# A nanobody against a GlcG/HbpS family heme-binding protein

The target is a GlcG/HbpS family heme-binding protein from Pseudomonadota, and the binder is a nanobody.

Target sequence: MTLELASQLASQAIATCTAAGFNVSVVVDDRAGQERVASRSDMAGPHTLVAAREKAYTSASSRVSTQALGERSRAPGGPAYLTYIPGFLLLGGGVPVNAGGEVIGAIGVAGAPSGLQDERCALTAIELLKDKISPGNSH

Starting nanobody, the first reference: DVQLQASGGGSVQAGGSLRLSCVASQNLSDFFVMGWYRQVPGSQRERVALIANGATKYAGSVEGRFTISRDNAKNSIYLQMNNLKPEDSAVYYCRALTRNTYWGQGTQVTVSS

Backbone model:
């Protein structure tokens, strides 16, 4: 996860959410869960930046979307303890970024009316930048 | 279950135009990204054009000649292909992305010199 790619992902996720009428914050982490970019759109609430950081950190650490992880943690017999890990947030909007089958980092989005709408902005940004994430592979 | 039906392929001389259509079985608002891909036998599918929330992206080889659009009322996306070249000959597929990926059946485009 380079700074250039992280910046493009954050900008695209904000643009996607803005086009849908949502004011969000976006954070992009590297594979080690270390922040490369933090961006808050002009009208995004103050809580959104912290939430986006926690979603990115959670997804980078688990290599799973925060939506899926939240569903698993609430399921009978699931890993409910994940809610106690400091810096984790099991709300939709955190998504791992894959290049060639490897997780290279994660993106977290917060500020849409639902975690699924946050996640949609992240997934849309990843898809629109897929050729930058995996150069020479136009899938 | 999502179904995508692509149509509008055919044979045309170089410099000609074609319009591809892809009809979805549900509202286009459910899809994060839709687009057109093409494949020549023996090669991988190539991204041609994408559309998402007023954003569009094109492969460099088709930019300025092809235009992707959507009509939410008809649950359809289109690919307007102008100034067609023999190298545009391929099977064209439409794709829709949610948390899952859905592909339509292909429509053949053949451009003769």
């Amino acid at each position: 996860m380079t700074l250039e790619l992280a910046s493009q992902l954050a900008s695209q996720a904000i643009a996607t959410c803005t086009a849908a009428g949502f004011n969000v914050s976006v954070v992009v982490d590297d594979r080690a869960g270390q922040e490369r970019v933090a961006s808050r759109s002009d009208m995004a609430g103050p809580h959104t930046l912290v939430a986006a950081r926690e979603k990115a950190y959670t997804s980078a650490s688990s290599r799973v979307s925060t939506q899926a992880l939240g569903e698993r943690s609430r399921a009978p017999g699931g890993p409910a303890y994940l809610t106690y890990i400091p810096g984790f947030l099991l709300l939709g909007g955190g998504v791992p970024v894959n290049a060639g089958g490897e997780v290279i980092g994660a993106i977290g989005v917060a500020g849409a009316p639902s975690g699924l709408q946050d996640e949609r902005c992240a997934l849309t940004a990843i898809e629109l930048l897929k050729d930058k994430i995996s150069p020479g592979n136009s899938h | 279950d999502v179904q995508l039906q692509a149509s509008g392929g055919g044979s045309v001389q170089a410099g000609g135009s074609l319009r591809l259509s892809c009809v979805a079985s549900q509202n286009l608002s459910d899809f994060f990204v839709m687009g057109w891909y093409r494949q020549v036998p023996g090669s991988q599918r190539e991204r041609v054009a994408l559309i998402a929330n007023g954003a569009t992206k094109y492969a460099g080889s088709v930019e300025g000649r092809f235009t992707i659009s959507r009509d939410n009322a008809k649950n359809s996306i289109y690919l307007q292909m102008n100034n067609l070249k023999p190298e545009d000959s391929a099977v064209y597929y439409c794709r829709a992305l949610t948390r899952n990926t859905y592909w339509g059946q292909g429509t053949q485009v053949t451009v003769s010199s």

Structures and outcomes alike are computed, not measured: each effect reported here rests on how a structure prediction model rates the interface. Residues are numbered sequentially along each chain.

## Step 1: Phe32 to Trp, Arg99 to Lys

In the reference, binder Phe32 (CDR1) packs against target Arg120 and Leu123, while binder Arg99 (CDR3) forms a salt bridge with target Glu119. Would changing Phe32 to Trp and Arg99 to Lys be a step backward for this binder?

Yes, a large one: binding is predicted to be far worse, and the reference stays. The model no longer places the binder reliably, so no new contacts can be read. Lysine keeps the positive charge and tryptophan is a bulkier aromatic, but the pair cannot show which change does the harm.

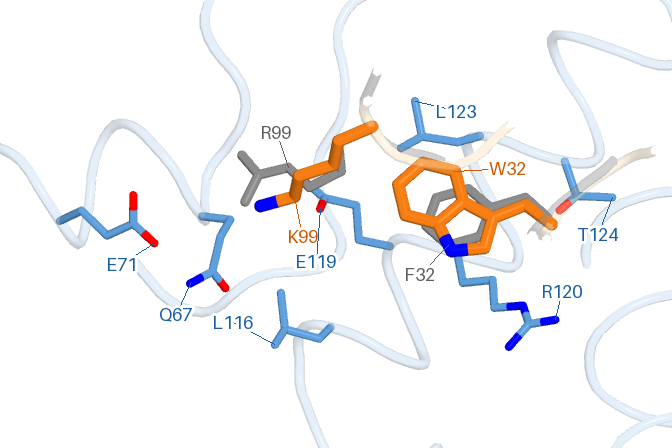
Phe32 to Trp and Arg99 to Lys near target Glu119, Arg120 and Leu123, with the old side chains gray, the new ones orange and the target's residues blue. Here and below, any dashes link polar atoms that lie close in one sampled model; a bond that most other predictions lack is treated as absent in the text.

## Step 2: Ser29 to Gly

Binder Ser29 (CDR1) reaches target Arg120 through a hydrogen bond from its backbone, not its side chain. Which label fits Ser29 to Gly: beneficial, detrimental or neutral?

Detrimental, and strongly so in the prediction; the reference is unchanged. The modelled complex loses its dependable arrangement. Glycine makes a chain more flexible, which may leave this loop less ready to offer its backbone.

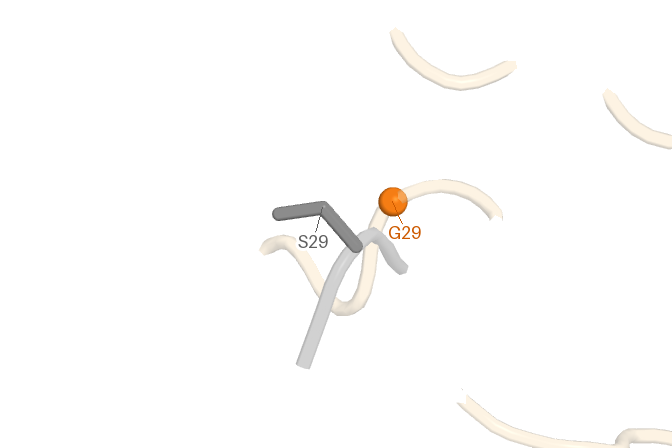
Ser29 to Gly, with the variant laid onto the earlier design's pose and no target residue close enough to be drawn.

## Step 3: Ser29 to Trp, Phe32 to Tyr

The same Ser29 backbone bond to target Arg120 is in play, along with Phe32's packing on target Arg120 and Leu123. With respect to the target, does the variant with Ser29 to Trp and Phe32 to Tyr bind more tightly than the reference?

No; predicted binding is essentially unchanged, and the reference stays. Trp29 keeps the backbone bond, and Tyr32 packs on the same two target residues. Tyrosine retains the aromatic ring, which probably explains why that contact survives.

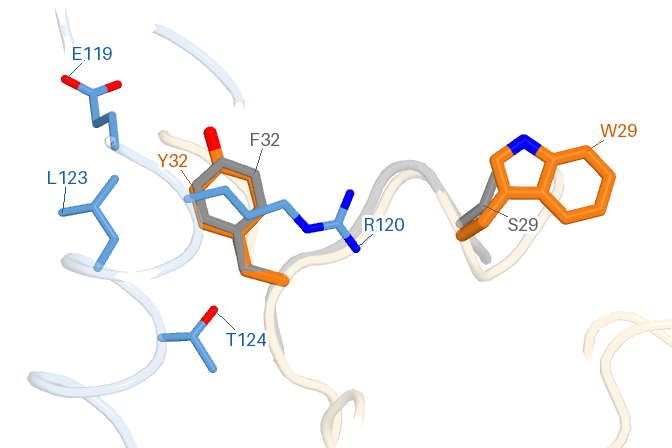
Phe32 to Tyr and Ser29 to Trp near target Glu119, Arg120, Leu123 and Thr124.

## Step 4: Phe31 to Gln, Val33 to Thr, Ala55 to Gly

Binder Phe31 (CDR1) hydrogen-bonds to target Arg120 through its backbone. Val33 (CDR1) packs on target Thr124 and Glu127, and Ala55 (CDR2) only grazes target Leu128. Thinking about Phe31 to Gln, Val33 to Thr and Ala55 to Gly together: worth it?

Probably not; binding is predicted to fall far, so the reference is kept. No trustworthy placement remains from which to read contacts. Two of the changes swap greasy side chains for polar ones, a possible cause, but the three cannot be separated.

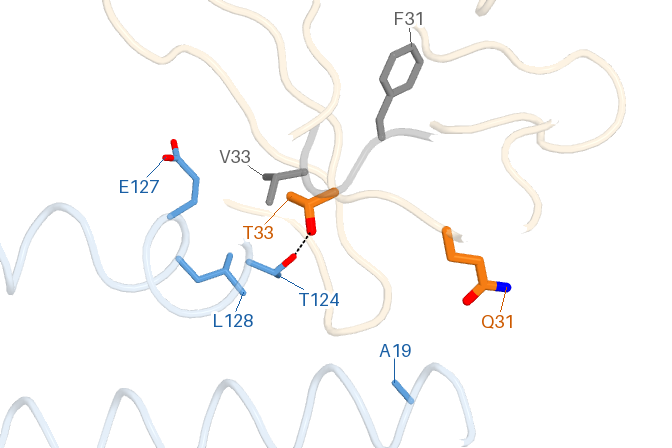
Val33 to Thr and Phe31 to Gln near target Ala19, Thr124, Glu127 and Leu128.

## Step 5: Arg95 to Lys

Binder Arg95 (CDR3) forms a salt bridge with target Glu127. Would replacing it with Lys be a step backward?

No, more like standing still: predicted binding is about the same, and the reference does not move. Lys95 makes the same salt bridge. The positive charge appears to be what counts here, and lysine supplies it as well as arginine does.

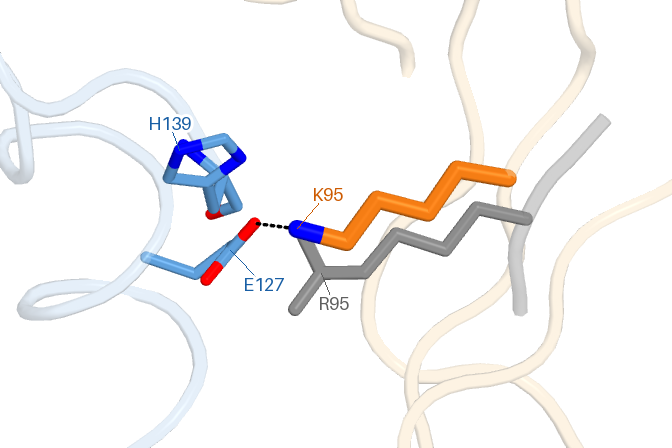
Arg95 to Lys near target Glu127 and His139.

## Step 6: Asp30 to Tyr, Phe32 to Tyr, Arg99 to Phe

Binder Asp30 (CDR1) has only a marginal contact with target Arg120. Phe32 packs on target Arg120 and Leu123, and Arg99 pairs with target Glu119. Choose a label for Asp30 to Tyr, Phe32 to Tyr and Arg99 to Phe: beneficial, detrimental or neutral?

Detrimental, with a large predicted loss; the reference stands. The binder's position becomes uncertain in the model. Phenylalanine has no charge to offer Glu119, a plausible contributor, though Asp30 to Tyr is also untested alone.

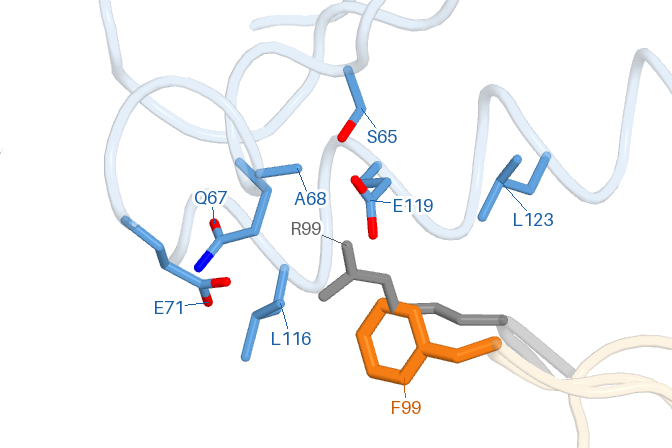
Arg99 to Phe, laid onto the earlier design's pose, near target Gln67, Leu116, Glu119 and Leu123.

## Step 7: Asn53 to Ile

Binder Asn53 (CDR2) sits at the edge of contact with target Thr16, Ala19 and Ala20. Does the Asn53 to Ile variant bind the target more tightly than the reference?

Yes, it is predicted to bind more tightly, and it becomes the new reference. Ile53 now packs on target Ala19 and Ala20. A greasy side chain likely suits these small, nonpolar alanines better than a polar asparagine.

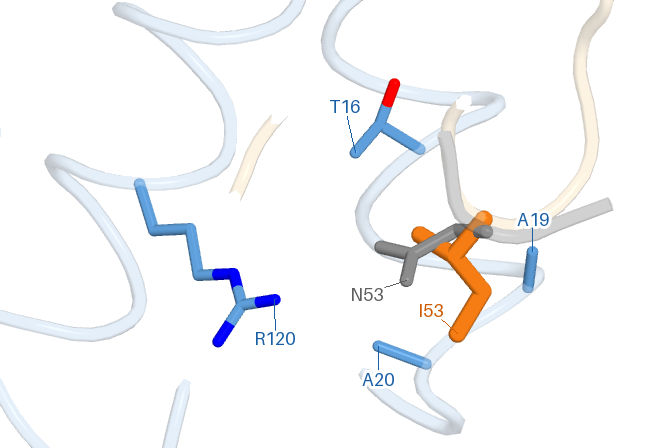
Asn53 to Ile near target Thr16, Ala19, Ala20 and Arg120.

## Step 8: Ser29 to Glu

With Ile53 in place, binder Ser29 still gives its backbone hydrogen bond to target Arg120. Thinking about Ser29 to Glu for the binder: worth it?

Not for binding; no real change is predicted, and the reference is retained. Glu29 makes the same backbone bond. Because that contact does not depend on the side chain, the new negative charge seems to add little, even near an arginine.

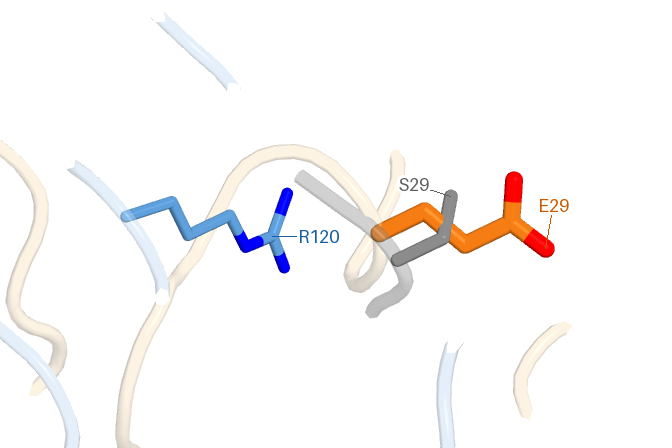
Ser29 to Glu near target Arg120.

## Step 9: Phe32 to Tyr, Lys57 to Arg, Leu97 to Phe

Phe32 packs on target Arg120 and Leu123, binder Lys57 (CDR2) on target Leu128, and binder Leu97 (CDR3) on target Glu127. Would Phe32 to Tyr, Lys57 to Arg and Leu97 to Phe together be a step backward?

No, a step forward: binding is predicted to improve, and all three changes enter the reference. Tyr32 keeps its contacts. Arg57 adds a hydrogen bond to target Gln12, Phe97 also reaches target Leu123, and the unchanged Val33 now touches target Leu128. The larger side chains at 57 and 97 may help, but the gain belongs to the set.

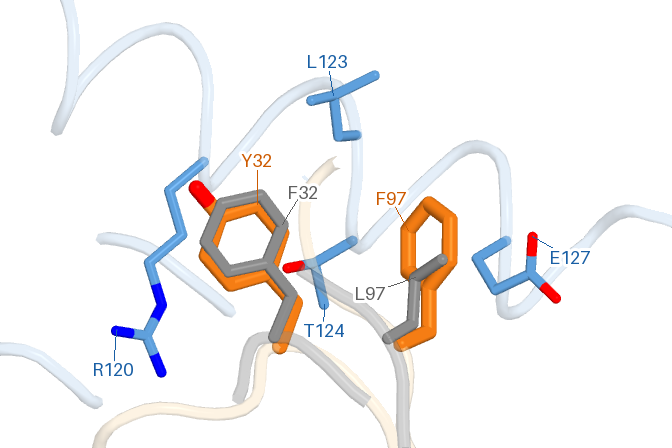
Phe32 to Tyr and Leu97 to Phe near target Arg120, Leu123, Thr124 and Glu127.

## Step 10: Ala52 to Ser, Gly54 to Ala

Binder Ala52 (CDR2) packs on target Leu128, while Gly54 (CDR2) is barely within reach of target Ala19. Which label suits Ala52 to Ser with Gly54 to Ala: beneficial, detrimental or neutral?

Beneficial, by prediction, and both changes join the reference. Ser52 still packs on Leu128, and Ala54 now packs on target Ala15. Nearby, Arg57 trades its bond to Gln12 for a salt bridge with target Asp131, despite lying close to the like-charged Lys132. Ala54's added methyl group may help, but neither change is tested alone.

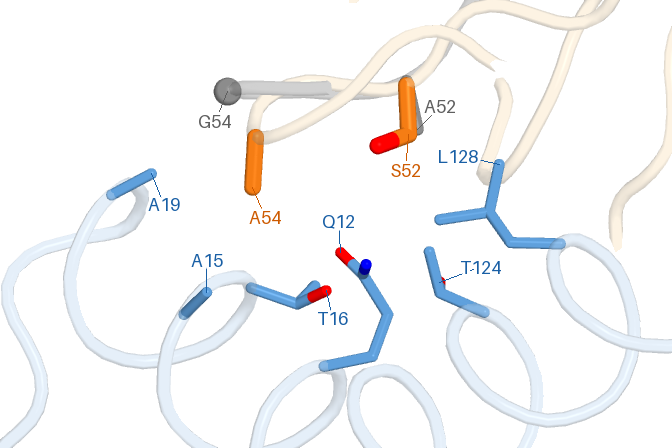
Ala52 to Ser and Gly54 to Ala near target Ala15, Ala19, Thr124 and Leu128.

## Step 11: Phe31 to Asn, Arg57 to Ile

Phe31 holds target Arg120 through its backbone. Arg57 packs on target Leu128, hydrogen-bonds to that residue's backbone and pairs with target Asp131. Does the variant with Phe31 to Asn and Arg57 to Ile bind more tightly than the reference?

No; predicted binding is far weaker, and the reference holds. The model offers no settled interface to inspect. Isoleucine cannot pair with Asp131, which may matter, but the change at Phe31 may be equally to blame.

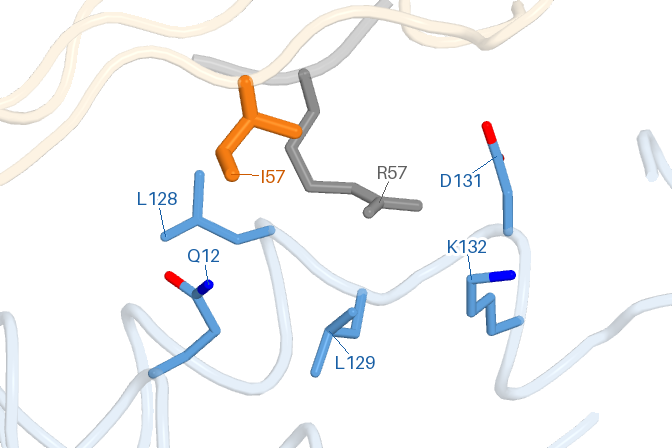
Arg57 to Ile near target Gln12, Leu128, Asp131 and Lys132.

## Step 12: Ile53 to Leu, Ala54 to Met

Ile53 packs on target Thr16, Ala19 and Ala20, and Ala54 on target Ala15. Thinking about Ile53 to Leu with Ala54 to Met: worth it?

Probably not; binding is predicted to fall, plainly though not drastically, so the reference stays. Leu53 keeps only Ala19, while Met54 touches Ala15 and Ala19. Binder Arg47, in the framework, also loses a salt bridge with target Asp131. Methionine's extra bulk may disturb the fit, but the two changes remain entangled.

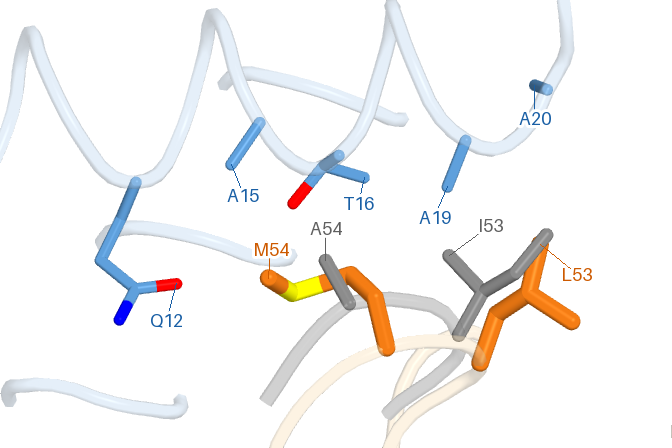
Ala54 to Met and Ile53 to Leu near target Ala15, Thr16, Ala19 and Ala20.

## Step 13: Asp30 to Gln, Arg57 to Asp, Arg99 to Lys

Asp30 barely meets target Arg120. Arg57 pairs with target Asp131 and contacts Leu128, and Arg99 pairs with target Glu119. Would Asp30 to Gln, Arg57 to Asp and Arg99 to Lys be a step backward?

Yes, a large one in the prediction; the reference is untouched. Gln30 gains packing on target Ala20, but Asp57 is left with a faint contact to Leu128, and Lys99 holds nothing steadily. Asp57 brings a negative charge towards Asp131, a likely part of the loss.

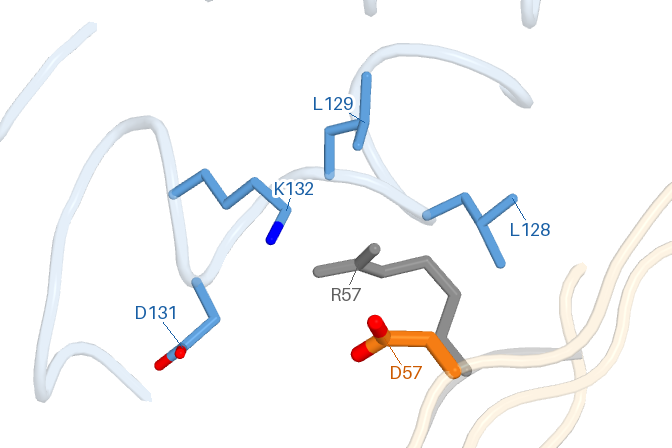
Arg57 to Asp near target Leu128, Leu129, Asp131 and Lys132.

## Step 14: Tyr32 to Asn, Val33 to Arg, Arg95 to His

Tyr32 packs on target Arg120 and Leu123, Val33 on target Thr124, Glu127 and Leu128, and Arg95 pairs with target Glu127. Label Tyr32 to Asn, Val33 to Arg and Arg95 to His: beneficial, detrimental or neutral?

Detrimental, with binding predicted to be far worse; the reference remains. The interface cannot be modelled with confidence. Asparagine lacks tyrosine's aromatic ring, one possible cause among three changes that all fall on contact positions.

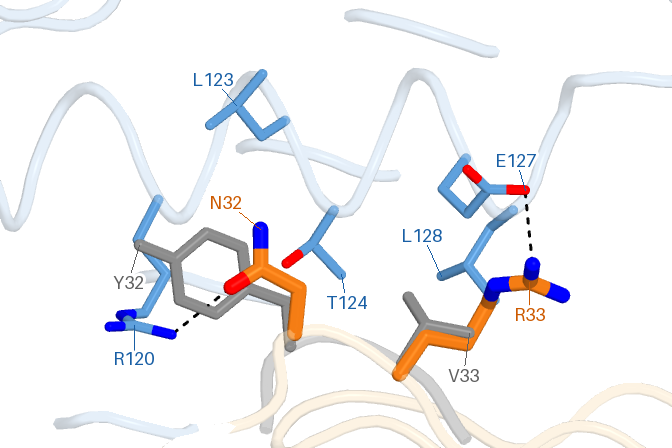
Tyr32 to Asn and Val33 to Arg near target Arg120, Leu123, Thr124, Glu127 and Leu128.

## Step 15: Phe97 to Tyr

Phe97 packs on target Leu123 and Glu127. Is the Phe97 to Tyr variant a tighter binder than the reference?

No, predicted binding is essentially unchanged, and the reference keeps Phe97. Tyr97 still packs on Glu127 but no longer on Leu123. The two aromatic side chains are similar in size, which may be why the lost contact costs so little.

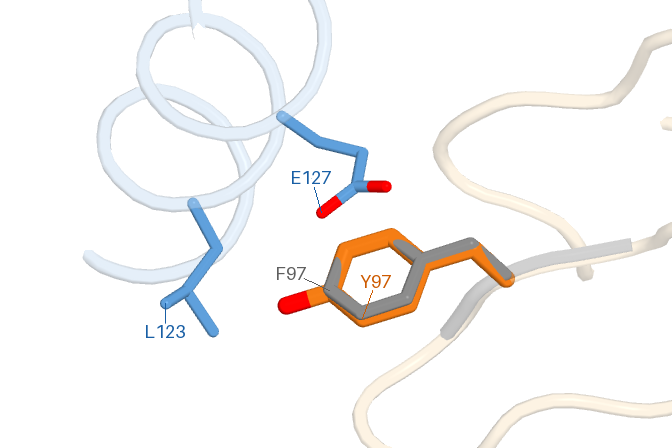
Phe97 to Tyr near target Leu123 and Glu127.

## Step 16: Ser52 to Leu

Ser52 packs on target Leu128, with binder Val33 and Leu50 touching the same residue. Thinking about Ser52 to Leu: worth it?

Probably not; a large fall in binding is predicted, and Ser52 stays in the reference. Leu52 still packs on Leu128, but Val33 loses Thr124 and Leu128, and Leu50 loses Leu128. New hydrogen bonds from Arg47 to Glu127's backbone and from Arg57 to Gln12 do not make up for this. The bulkier leucine probably crowds its neighbors out.

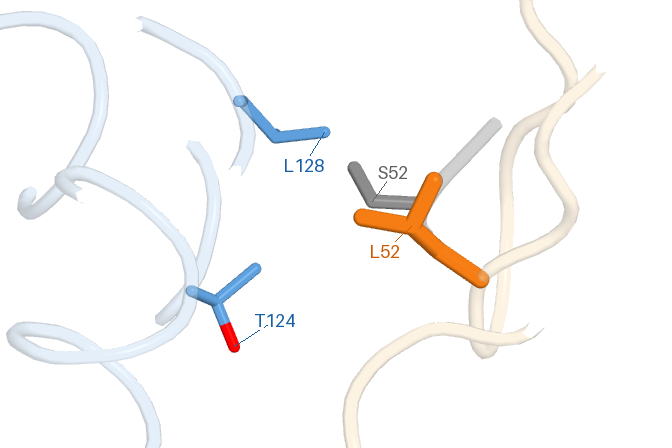
Ser52 to Leu near target Thr124 and Leu128.

## Step 17: Tyr32 to Leu, Ala54 to Leu, Arg99 to Gln

Tyr32 packs on target Arg120 and Leu123, Ala54 on target Ala15, and Arg99 pairs with target Glu119. Would Tyr32 to Leu, Ala54 to Leu and Arg99 to Gln be a step backward?

Yes, binding is predicted to worsen greatly, and the reference stays. Leu32 keeps both contacts, Leu54 shifts to Ala19, and Gln99 packs on Leu123. Phe31's backbone bond to Arg120 disappears, as does Phe97's contact with Leu123. Uncharged glutamine cannot replace the salt bridge to Glu119, a likely but unisolated factor.

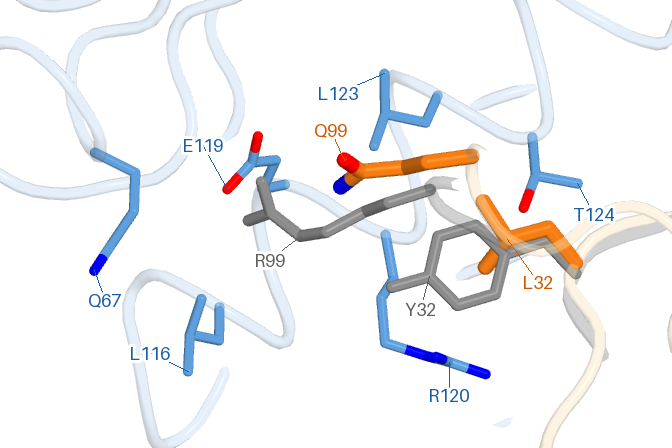
Tyr32 to Leu and Arg99 to Gln near target Leu116, Glu119, Arg120 and Leu123.

## Step 18: Ser29 to Glu, on the current reference

This change returns on a reference that now also carries Tyr32, Ser52, Ala54, Arg57 and Phe97. Ser29 still bonds to target Arg120 through its backbone. Is Ser29 to Glu beneficial, detrimental or neutral here?

Neutral: no meaningful change in binding is predicted, and the reference keeps Ser29. Glu29 again preserves the backbone bond, consistent with a contact that does not rely on the side chain.

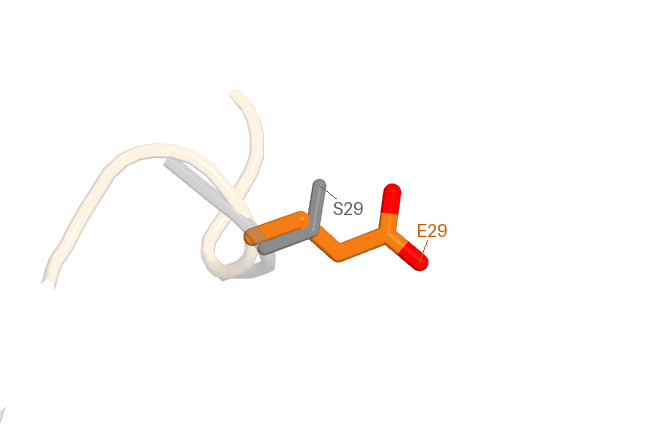
Ser29 to Glu on the current reference, with no target residue close enough to be drawn.

## The design that stands at the end

The best design is the reference from step 10, carrying Phe32 to Tyr, Ala52 to Ser, Asn53 to Ile, Gly54 to Ala, Lys57 to Arg and Leu97 to Phe. It is predicted to bind far better than the starting nanobody, with a confidently modelled interface.

Final nanobody: DVQLQASGGGSVQAGGSLRLSCVASQNLSDFYVMGWYRQVPGSQRERVALISIAATRYAGSVEGRFTISRDNAKNSIYLQMNNLKPEDSAVYYCRAFTRNTYWGQGTQVTVSS

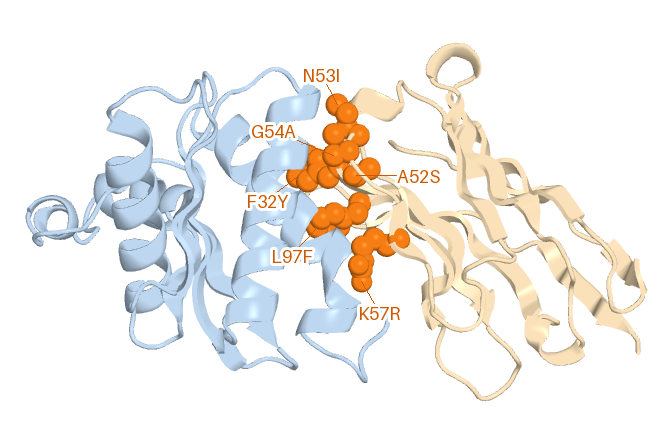
The whole final complex, with the target pale blue, the binder pale orange and the side chains that differ from the start shown as orange spheres.

## What this target wants from a binder

The predictions favor a nanobody that joins greasy contacts to well-placed positive charge. In CDR2, the clearest single gain is isoleucine at 53, against target Thr16, Ala19 and Ala20. Position 52 favors a small residue: leucine there is costly on its own. Alanine at 54 belongs to a winning pair, while larger residues appear only in losing combinations. Arginine at 57 suits target Asp131 and Leu128, though its share of the gain is unproven.

In CDR3, position 95 needs a positive charge facing target Glu127, and lysine serves as well as arginine. Arginine at 99, facing Glu119, looks worth keeping: every variant that replaces it does far worse, but always alongside other changes. At 97, phenylalanine and tyrosine are predicted to perform alike.

In CDR1, position 32 accepts phenylalanine or tyrosine against target Arg120 and Leu123. Position 29 tolerates varied side chains while its backbone bond to Arg120 survives, but glycine is best avoided. Caution is also sensible at 31 and 33, where every replacement tried sits in a failing combination and none is tested alone.